Fitting a minibinder to an archaeal phosphoribosyltransferase

This site on an archaeal phosphoribosyltransferase mixes greasy side chains with charged and polar ones across helices and loops. A binder has to cover the former without stranding the latter away from water or a partner. All structures and changes in binding described here are computed, not measured.

Target: MDDKMFLDRRHAGRLLGEAVARTGETVDRVLAIPNGGVVVGYEVAKKLGVDLGVVVVRKIPIPWNTEAGFGAVDPDGEVVLNKPLLDRLSLTGEEMERLVLHVKKGIDERVGKYGGIPNVNGKTAVIVDDGIASGVTMVATCIYVRRKGAGRIIAAAPVAPLHSLELVKGYADHVVVLKVVDAAMFAVADHYENWYDVPDEEVLQYLKESRGGEGKL

Starting binder, 71 residues: QEMTRHLRRGLAGDIMDVMLSEAFLETMGKPAEGMLSPEDFTEEEMEKIEKFLKKKGKWEELKELYEMVKQ

Predicted complex (target, then binder):
Amino acid sequence: MDDKMFLDRRHAGRLLGEAVARTGETVDRVLAIPNGGVVVGYEVAKKLGVDLGVVVVRKIPIPWNTEAGFGAVDPDGEVVLNKPLLDRLSLTGEEMERLVLHVKKGIDERVGKYGGIPNVNGKTAVIVDDGIASGVTMVATCIYVRRKGAGRIIAAAPVAPLHSLELVKGYADHVVVLKVVDAAMFAVADHYENWYDVPDEEVLQYLKESRGGEGKL
Amino acid sequence: QEMTRHLRRGLAGDIMDVMLSEAFLETMGKPAEGMLSPEDFTEEEMEKIEKFLKKKGKWEELKELYEMVKQ
Repeated sequence: MDDKMFLDRRHAGRLLGEAVARTGETVDRVLAIPNGGVVVGYEVAKKLGVDLGVVVVRKIPIPWNTEAGFGAVDPDGEVVLNKPLLDRLSLTGEEMERLVLHVKKGIDERVGKYGGIPNVNGKTAVIVDDGIASGVTMVATCIYVRRKGAGRIIAAAPVAPLHSLELVKGYADHVVVLKVVDAAMFAVADHYENWYDVPDEEVLQYLKESRGGEGKL
Repeated sequence: QEMTRHLRRGLAGDIMDVMLSEAFLETMGKPAEGMLSPEDFTEEEMEKIEKFLKKKGKWEELKELYEMVKQ
């Protein structure tokens, strides 16, 4: 890809949907990581002609730098840790456990609002986010979706740094990324012209529109 | 080994960002915004961060991380 920025998540999602379609894969499920991934995933699901689902996997934020994380928690309460990073933090095991528990409670709340993972047993699933930063959330999602029986996993995002792409390749059968950035320092938001925190109400609207069927072509 | 080199650079960047953000919070009294690199600081800010990191025994490690990020 080139140095172009995406206008917004909808624009990136339309391009990503075209790229996933070009793989020739028969996709049974599109699973977005909320909240931002749902906007991208809506367009991917629309392009592929499948319903939009969600998988609520959340990063475990670093207390003094909440935009960064040292792991991710899935809906079963399983944890993927960035151990080399975690070992450099001044967190006690007790503090880490409290952070994980807090994240899991938030996951349960979001699952109550958005629904749980649809049936993926034996299916080909595309996991979508609005970008892959450290890769830990995407890795945790791949592990979770595989544990739920997925036969084939495609990890998809509009933008990712090269190191995170390489990490995710270990956990997905295929990785589709529109823009790969060769940089040690990376932020997803820097690759979008219009970036905002996607509210829960917007996520619910996209899920309703996708599942309604009558507004789709 | 190319994959290993990329992963090492990515990890170094992550550790450096976290280390600098902690030092910035402790020396400036407010949280930093965005990812941090030594170039993001004024000379005065960097002197305070250096003093803090030397007191914690982490200054040499920061320099090593920065060299890895630059590769």

Each mutant is made from, and compared with, the template: the best design so far. Mutations are always in the binder.

Q: Lys58 grazes target Arg88, and Glu61, also in helix 3, forms a salt bridge with it. What do Lys58→Arg and Glu61→Lys do?

A: The predicted effect is negative. Arg58 just reaches target Ser90, while Lys61 puts positive charge beside Arg88. Trading attraction for repulsion is the likely cost, though the mutations are not tested separately.

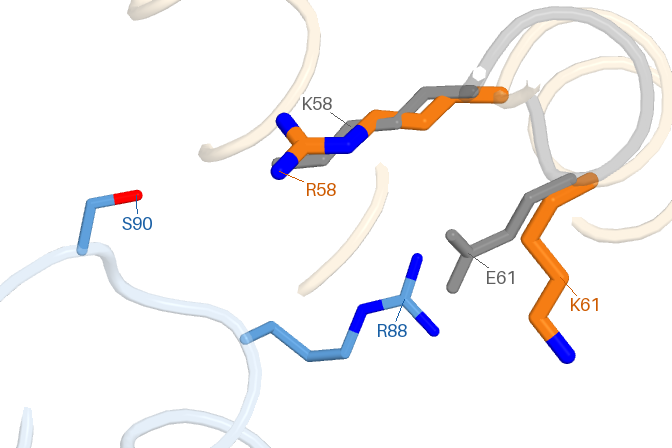
Glu61→Lys and Lys58→Arg near target Arg88 and Ser90, with old side chains gray, new ones orange and target residues blue. In every panel, a dashed line is a polar contact in that particular model; the discussion ignores those that don't recur across predictions.

Q: Val18, in helix 1, rests against target Ile62, Trp64 and Leu85, with a backbone hydrogen bond to Trp64. How does Val18→Phe fare?

A: It is far less likely to bind, by the model, which cannot place it reliably. The ring probably overfills a space suited to valine.

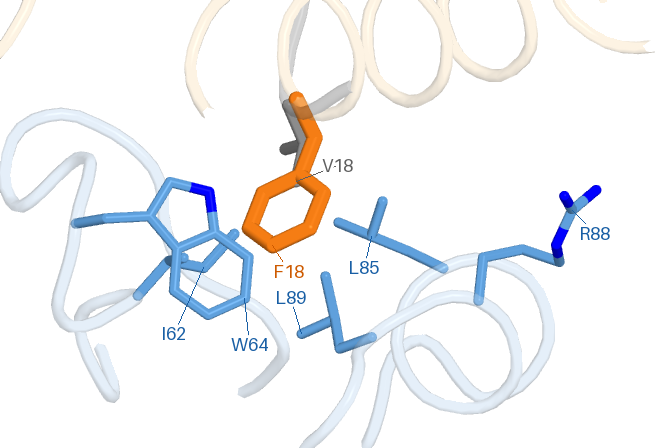
Val18→Phe laid onto the template's pose, among target Ile62, Trp64, Leu85, Arg88 and Leu89.

Q: Leu11, in helix 1, lies on target Pro84 and Leu85, while Lys58 skims target Arg88. What follows from Leu11→Lys and Lys58→Gln?

A: The pair is predicted to be strongly deleterious, and no dependable complex emerges. A charge on that nonpolar patch is the likelier culprit, since Lys58 contributes little contact.

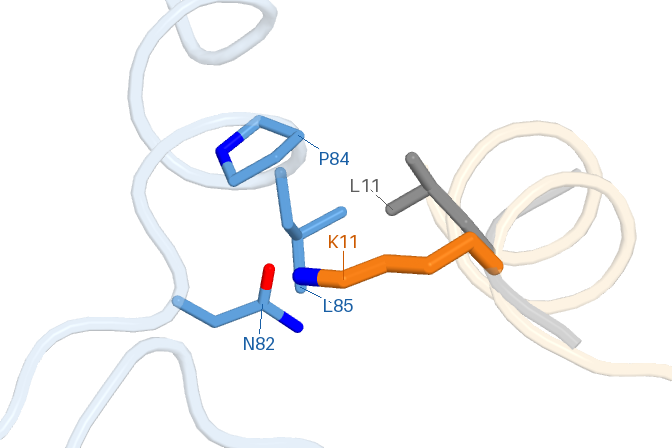
Leu11→Lys laid onto the template's pose, beside target Asn82, Pro84 and Leu85.

Q: Glu22, in helix 1, leans on target Trp64, and Glu61 pairs with target Arg88. What about Glu22→Ala with Glu61→Ile?

A: The predicted effect is strongly negative, and the binding mode is uncertain. Alanine offers less cover for the indole and isoleucine cannot form a salt bridge; either loss could matter.

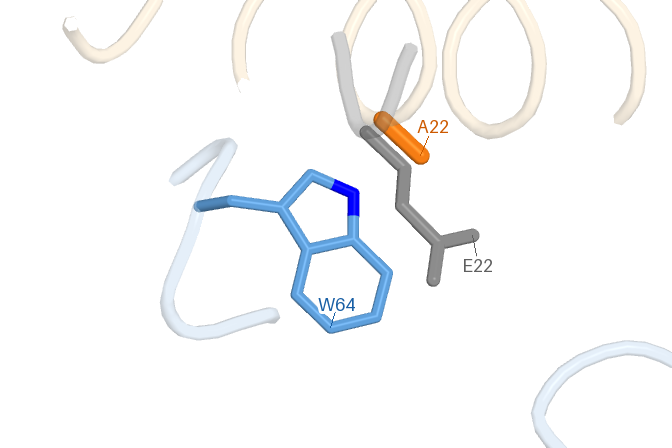
Glu22→Ala beside target Trp64.

Q: In helix 1, Leu7 touches target His163 and Leu167, and Asp17 hydrogen-bonds to target Asn65. What comes of Leu7→Gln and Asp17→Asn?

A: This mutant is more likely to bind, by the model, and becomes the template. Gln7 keeps only His163, and Asn17 retains the hydrogen bond. Binder Thr4 gains contact with target Glu166, Asp14 with target Leu85, and Ala32 forms a backbone hydrogen bond with target Trp64, while Met35 leaves target Phe186. The amides may let the binder settle better, but neither can be credited alone.

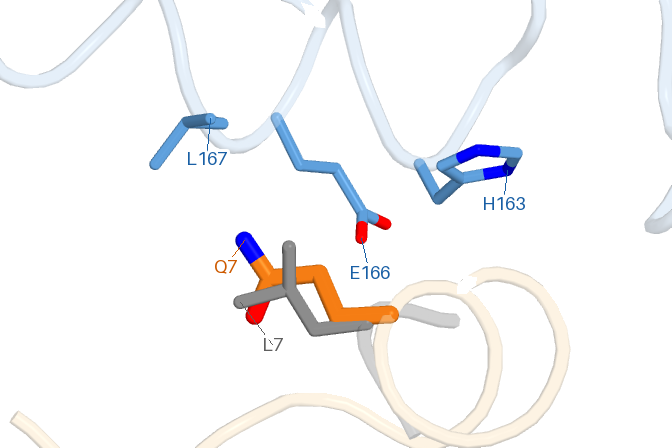
Leu7→Gln near target His163, Glu166 and Leu167.

Q: Arg9, in helix 1, forms a salt bridge with target Asp182 and touches Ala184. Leu11 covers target Pro84 and Leu85, and Asn17 bonds to target Asn65. How do Arg9→Ala, Leu11→Phe and Asn17→Leu fare?

A: They are predicted to be deleterious. Phe11 keeps its neighbours, but Ala9 loses the salt bridge and Leu17 trades its hydrogen bond for contact with target Ala68. Binder Val18 also loses target Trp64. Extra packing by binder Met35 apparently cannot compensate.

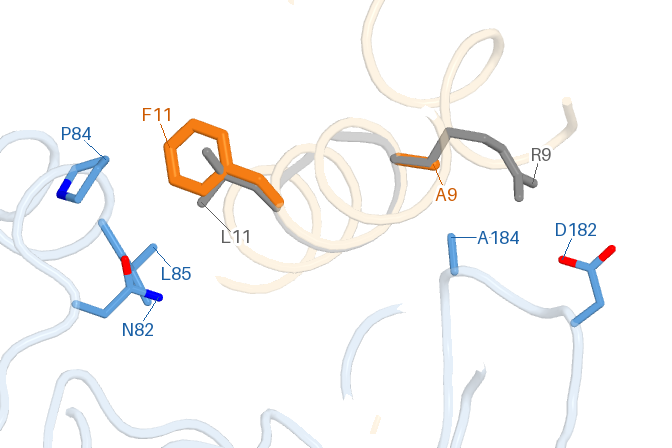
Leu11→Phe and Arg9→Ala with target Asn82, Pro84, Leu85, Asp182 and Ala184.

Q: Glu22 touches target Trp64. In a binder loop, Ala32 bonds backbone to backbone with Trp64, and Glu33 sits near the like charge of target Glu67. What do Glu22→Pro, Ala32→Leu and Glu33→Tyr do?

A: Binding becomes far less likely, by the model, with no trustworthy pose. Proline may distort helix 1, though the loop mutations could also contribute.

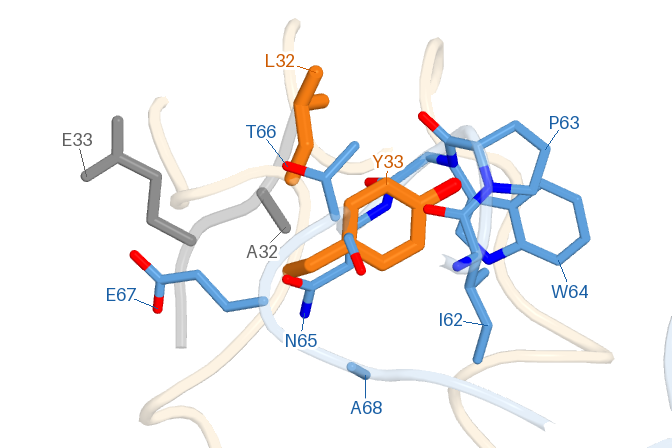
Glu33→Tyr and Ala32→Leu laid onto the template's pose, along target residues Ile62 to Ala68.

Q: Leu11 sits on target Pro84 and Leu85, and Glu61 pairs with target Arg88. What is the effect of Leu11→Tyr and Glu61→Ala?

A: The predicted effect is negative. Tyr11 keeps Pro84 but exchanges Leu85 for target Asn82, and Ala61 scarcely reaches Arg88. Hydrogen bonds from binder Asn17 and Ala32 also vanish. A poorly seated ring and the missing salt bridge are both plausible causes.

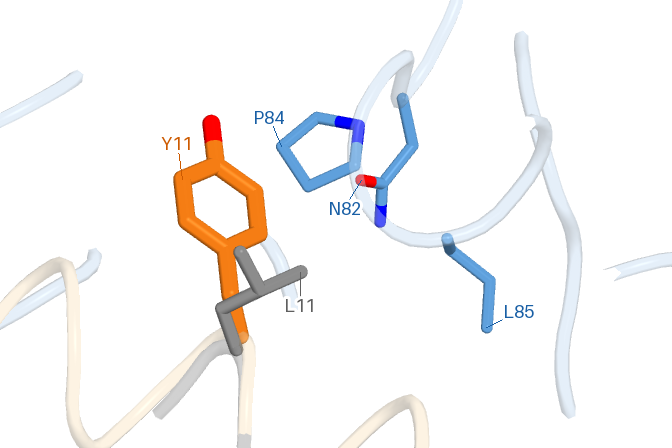
Leu11→Tyr beside target Asn82, Pro84 and Leu85.

Q: Phe24, in helix 1, has no lasting contact with the target. What does Phe24→Leu do?

A: It is predicted to be neutral, and the template stays. Leu24 is also off the interface, which probably explains the tolerance, although binder Ala32 loses its backbone bond.

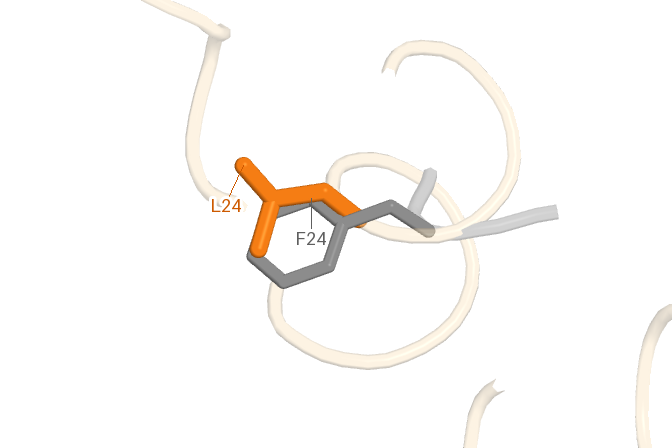
Phe24→Leu, with no target residue close enough to draw.

Q: The binder's Leu65, in helix 3, does not steadily touch the target. What about Leu65→Asn?

A: The mutant is about as likely to bind, by the model, and is not kept. The new asparagine makes no steady contact either. Binder Leu25 gains target Trp64 while Ala32 loses its bond there, changes that may offset each other.

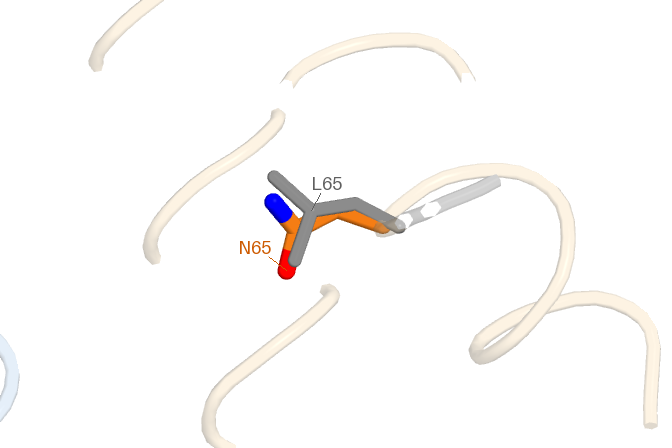
Binder Leu65→Asn, with no target residue close enough to draw.

Q: Leu11 rests on target Pro84 and Leu85. How does Leu11→Phe fare alone?

A: The predicted effect is negative. Phe11 touches the same residues, so the contacts do not explain it. A flat ring may fit less well than branched leucine.

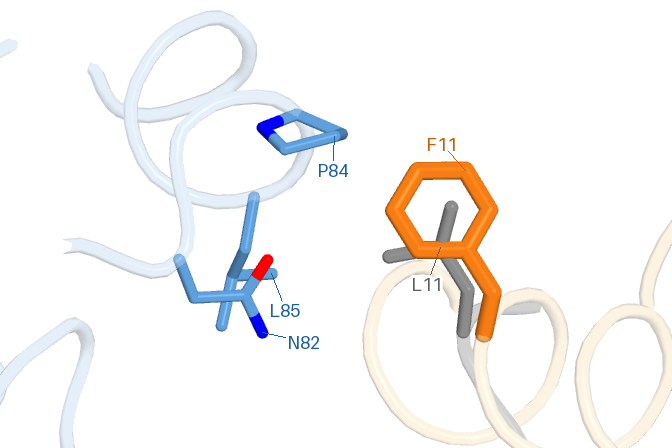
Leu11→Phe against target Asn82, Pro84 and Leu85.

Q: Met19 in helix 1, and Leu65 and Met68 in helix 3, all lack steady target contacts. What follows from Met19→Trp, Leu65→Asn and Met68→Ile?

A: The set is predicted to be beneficial and becomes the template. Trp19 lies against target Arg88 and hydrogen-bonds to its backbone, while the other two remain off the interface. Binder Ala32 loses its backbone bond, and Glu33 moves clear of target Glu67. An indole suits both packing and hydrogen bonding, and Leu65→Asn alone looks neutral, but the roles of Trp19 and Ile68 are not separated.

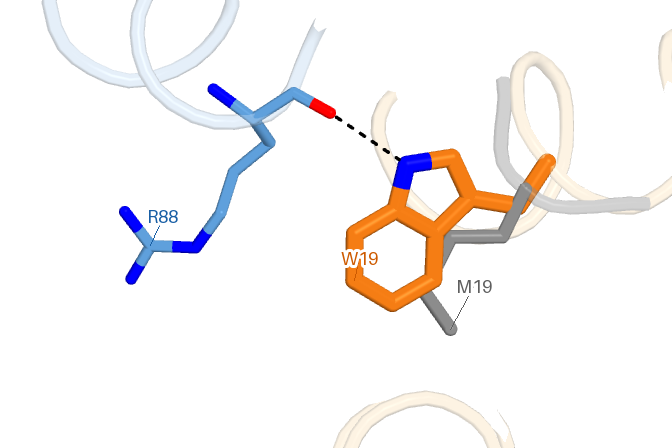
Met19→Trp beside target Arg88.

Q: Leu11 contacts target Pro84 and Leu85, and Val69, in helix 3, contacts target Ala184. What do Leu11→Tyr and Val69→Leu do?

A: The model finds binding far less likely. Tyr11 holds only Pro84, and Leu69 shifts to target Met185, which binder Met16 loses. The larger side chains may unseat the binder on both patches.

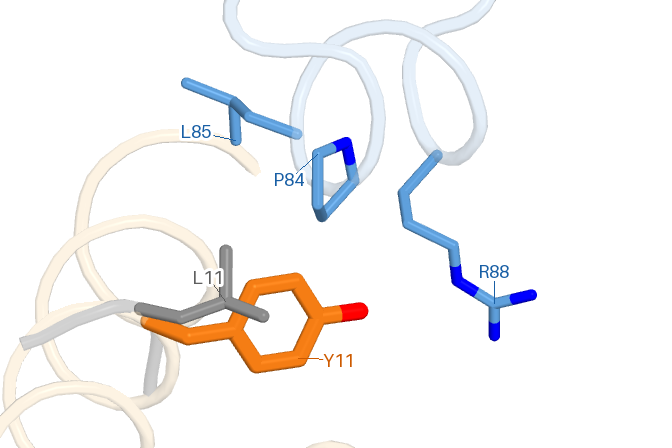
Leu11→Tyr near target Pro84, Leu85 and Arg88.

Q: Thr4, in the binder's N-terminal loop, touches and hydrogen-bonds to target Glu166. What is the effect of Thr4→Arg?

A: It is predicted to be deleterious. Despite its opposite charge, Arg4 makes no steady contact, and binder Leu11 loses target Leu85. Gains elsewhere, including a salt bridge from binder Arg5 to target Asp182, fall short. Threonine's short reach probably suits Glu166 better.

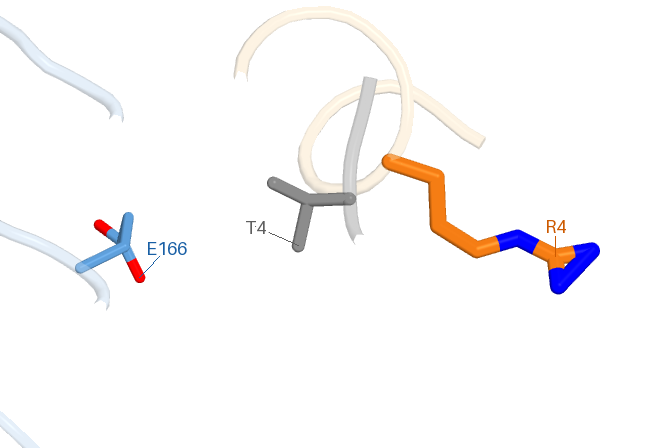
Thr4→Arg near target Glu166.

Q: Arg9 pairs with target Asp182, Glu61 pairs with target Arg88, and Val18 now nestles among target Ile62, Trp64 and Leu89. How do Arg9→Lys, Val18→Lys and Glu61→Arg fare?

A: The predicted effect is strongly negative, leaving no credible docking. Lys18 would bury a charge and Arg61 would repel Arg88, though neither is isolated.

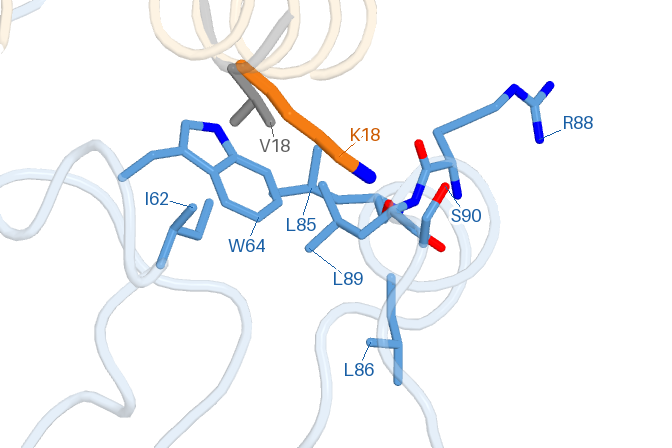
Val18→Lys laid onto the template's pose, near target Ile62, Trp64, Leu85 and Leu89.

Q: Ala32, in the binder loop, now rests on target Asn65. What does Ala32→Leu do alone?

A: The mutant is more likely to bind, by the model, and becomes the template. Leu32 only brushes target Trp64 and Asn65, but binder Glu33 now touches Asn65 and hydrogen-bonds to the side chain and backbone of target Thr66. The benefit probably comes from repositioning the loop. Its earlier poor showing may reflect the accompanying mutations or the different template.

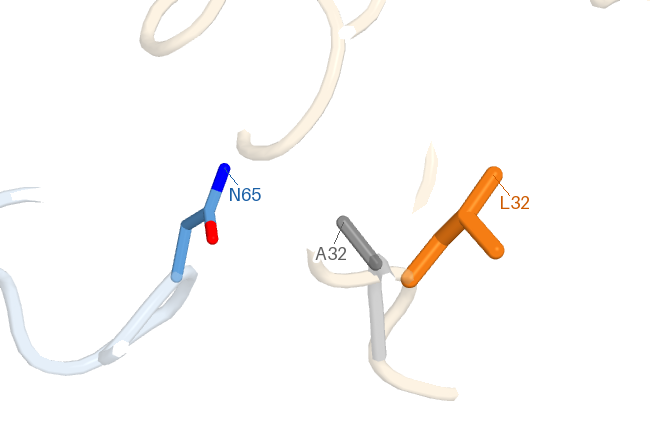
Ala32→Leu beside target Asn65.

This last template is the best overall, with a confidently modelled interface and a far better predicted chance of binding than the start. It carries Leu7→Gln, Asp17→Asn, Met19→Trp, Ala32→Leu, Leu65→Asn and Met68→Ile.

Final binder: QEMTRHQRRGLAGDIMNVWLSEAFLETMGKPLEGMLSPEDFTEEEMEKIEKFLKKKGKWEELKENYEIVKQ

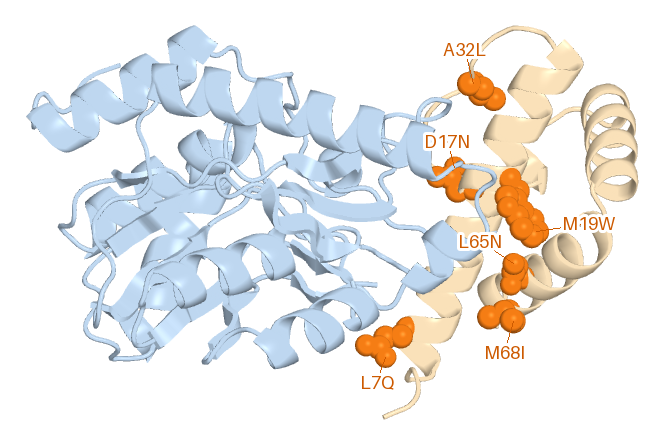
The final complex, with the target pale blue, the binder pale orange and side chains that differ from the start as orange spheres.

The predictions favor modest aliphatic side chains at the centre of helix 1: Leu11 on target Pro84 and Leu85, and Val18 by target Ile62, Trp64 and Leu89. Around them they favor short, polar Thr4 at target Glu166, and Leu32 with Glu33 bonding to target Thr66. Supported only in combinations are Gln7 at target His163, Asn17 at target Asn65, Glu22 on target Trp64, Trp19 and acidic Glu61 at target Arg88, and basic Arg9 at target Asp182. Binder positions 24 and 65 tolerate the substitutions tried. The predictions disfavor rings at binder positions 11 and 18, arginine at 4 and, less certainly, charge at 11 or 18 and positive charge facing target Arg88.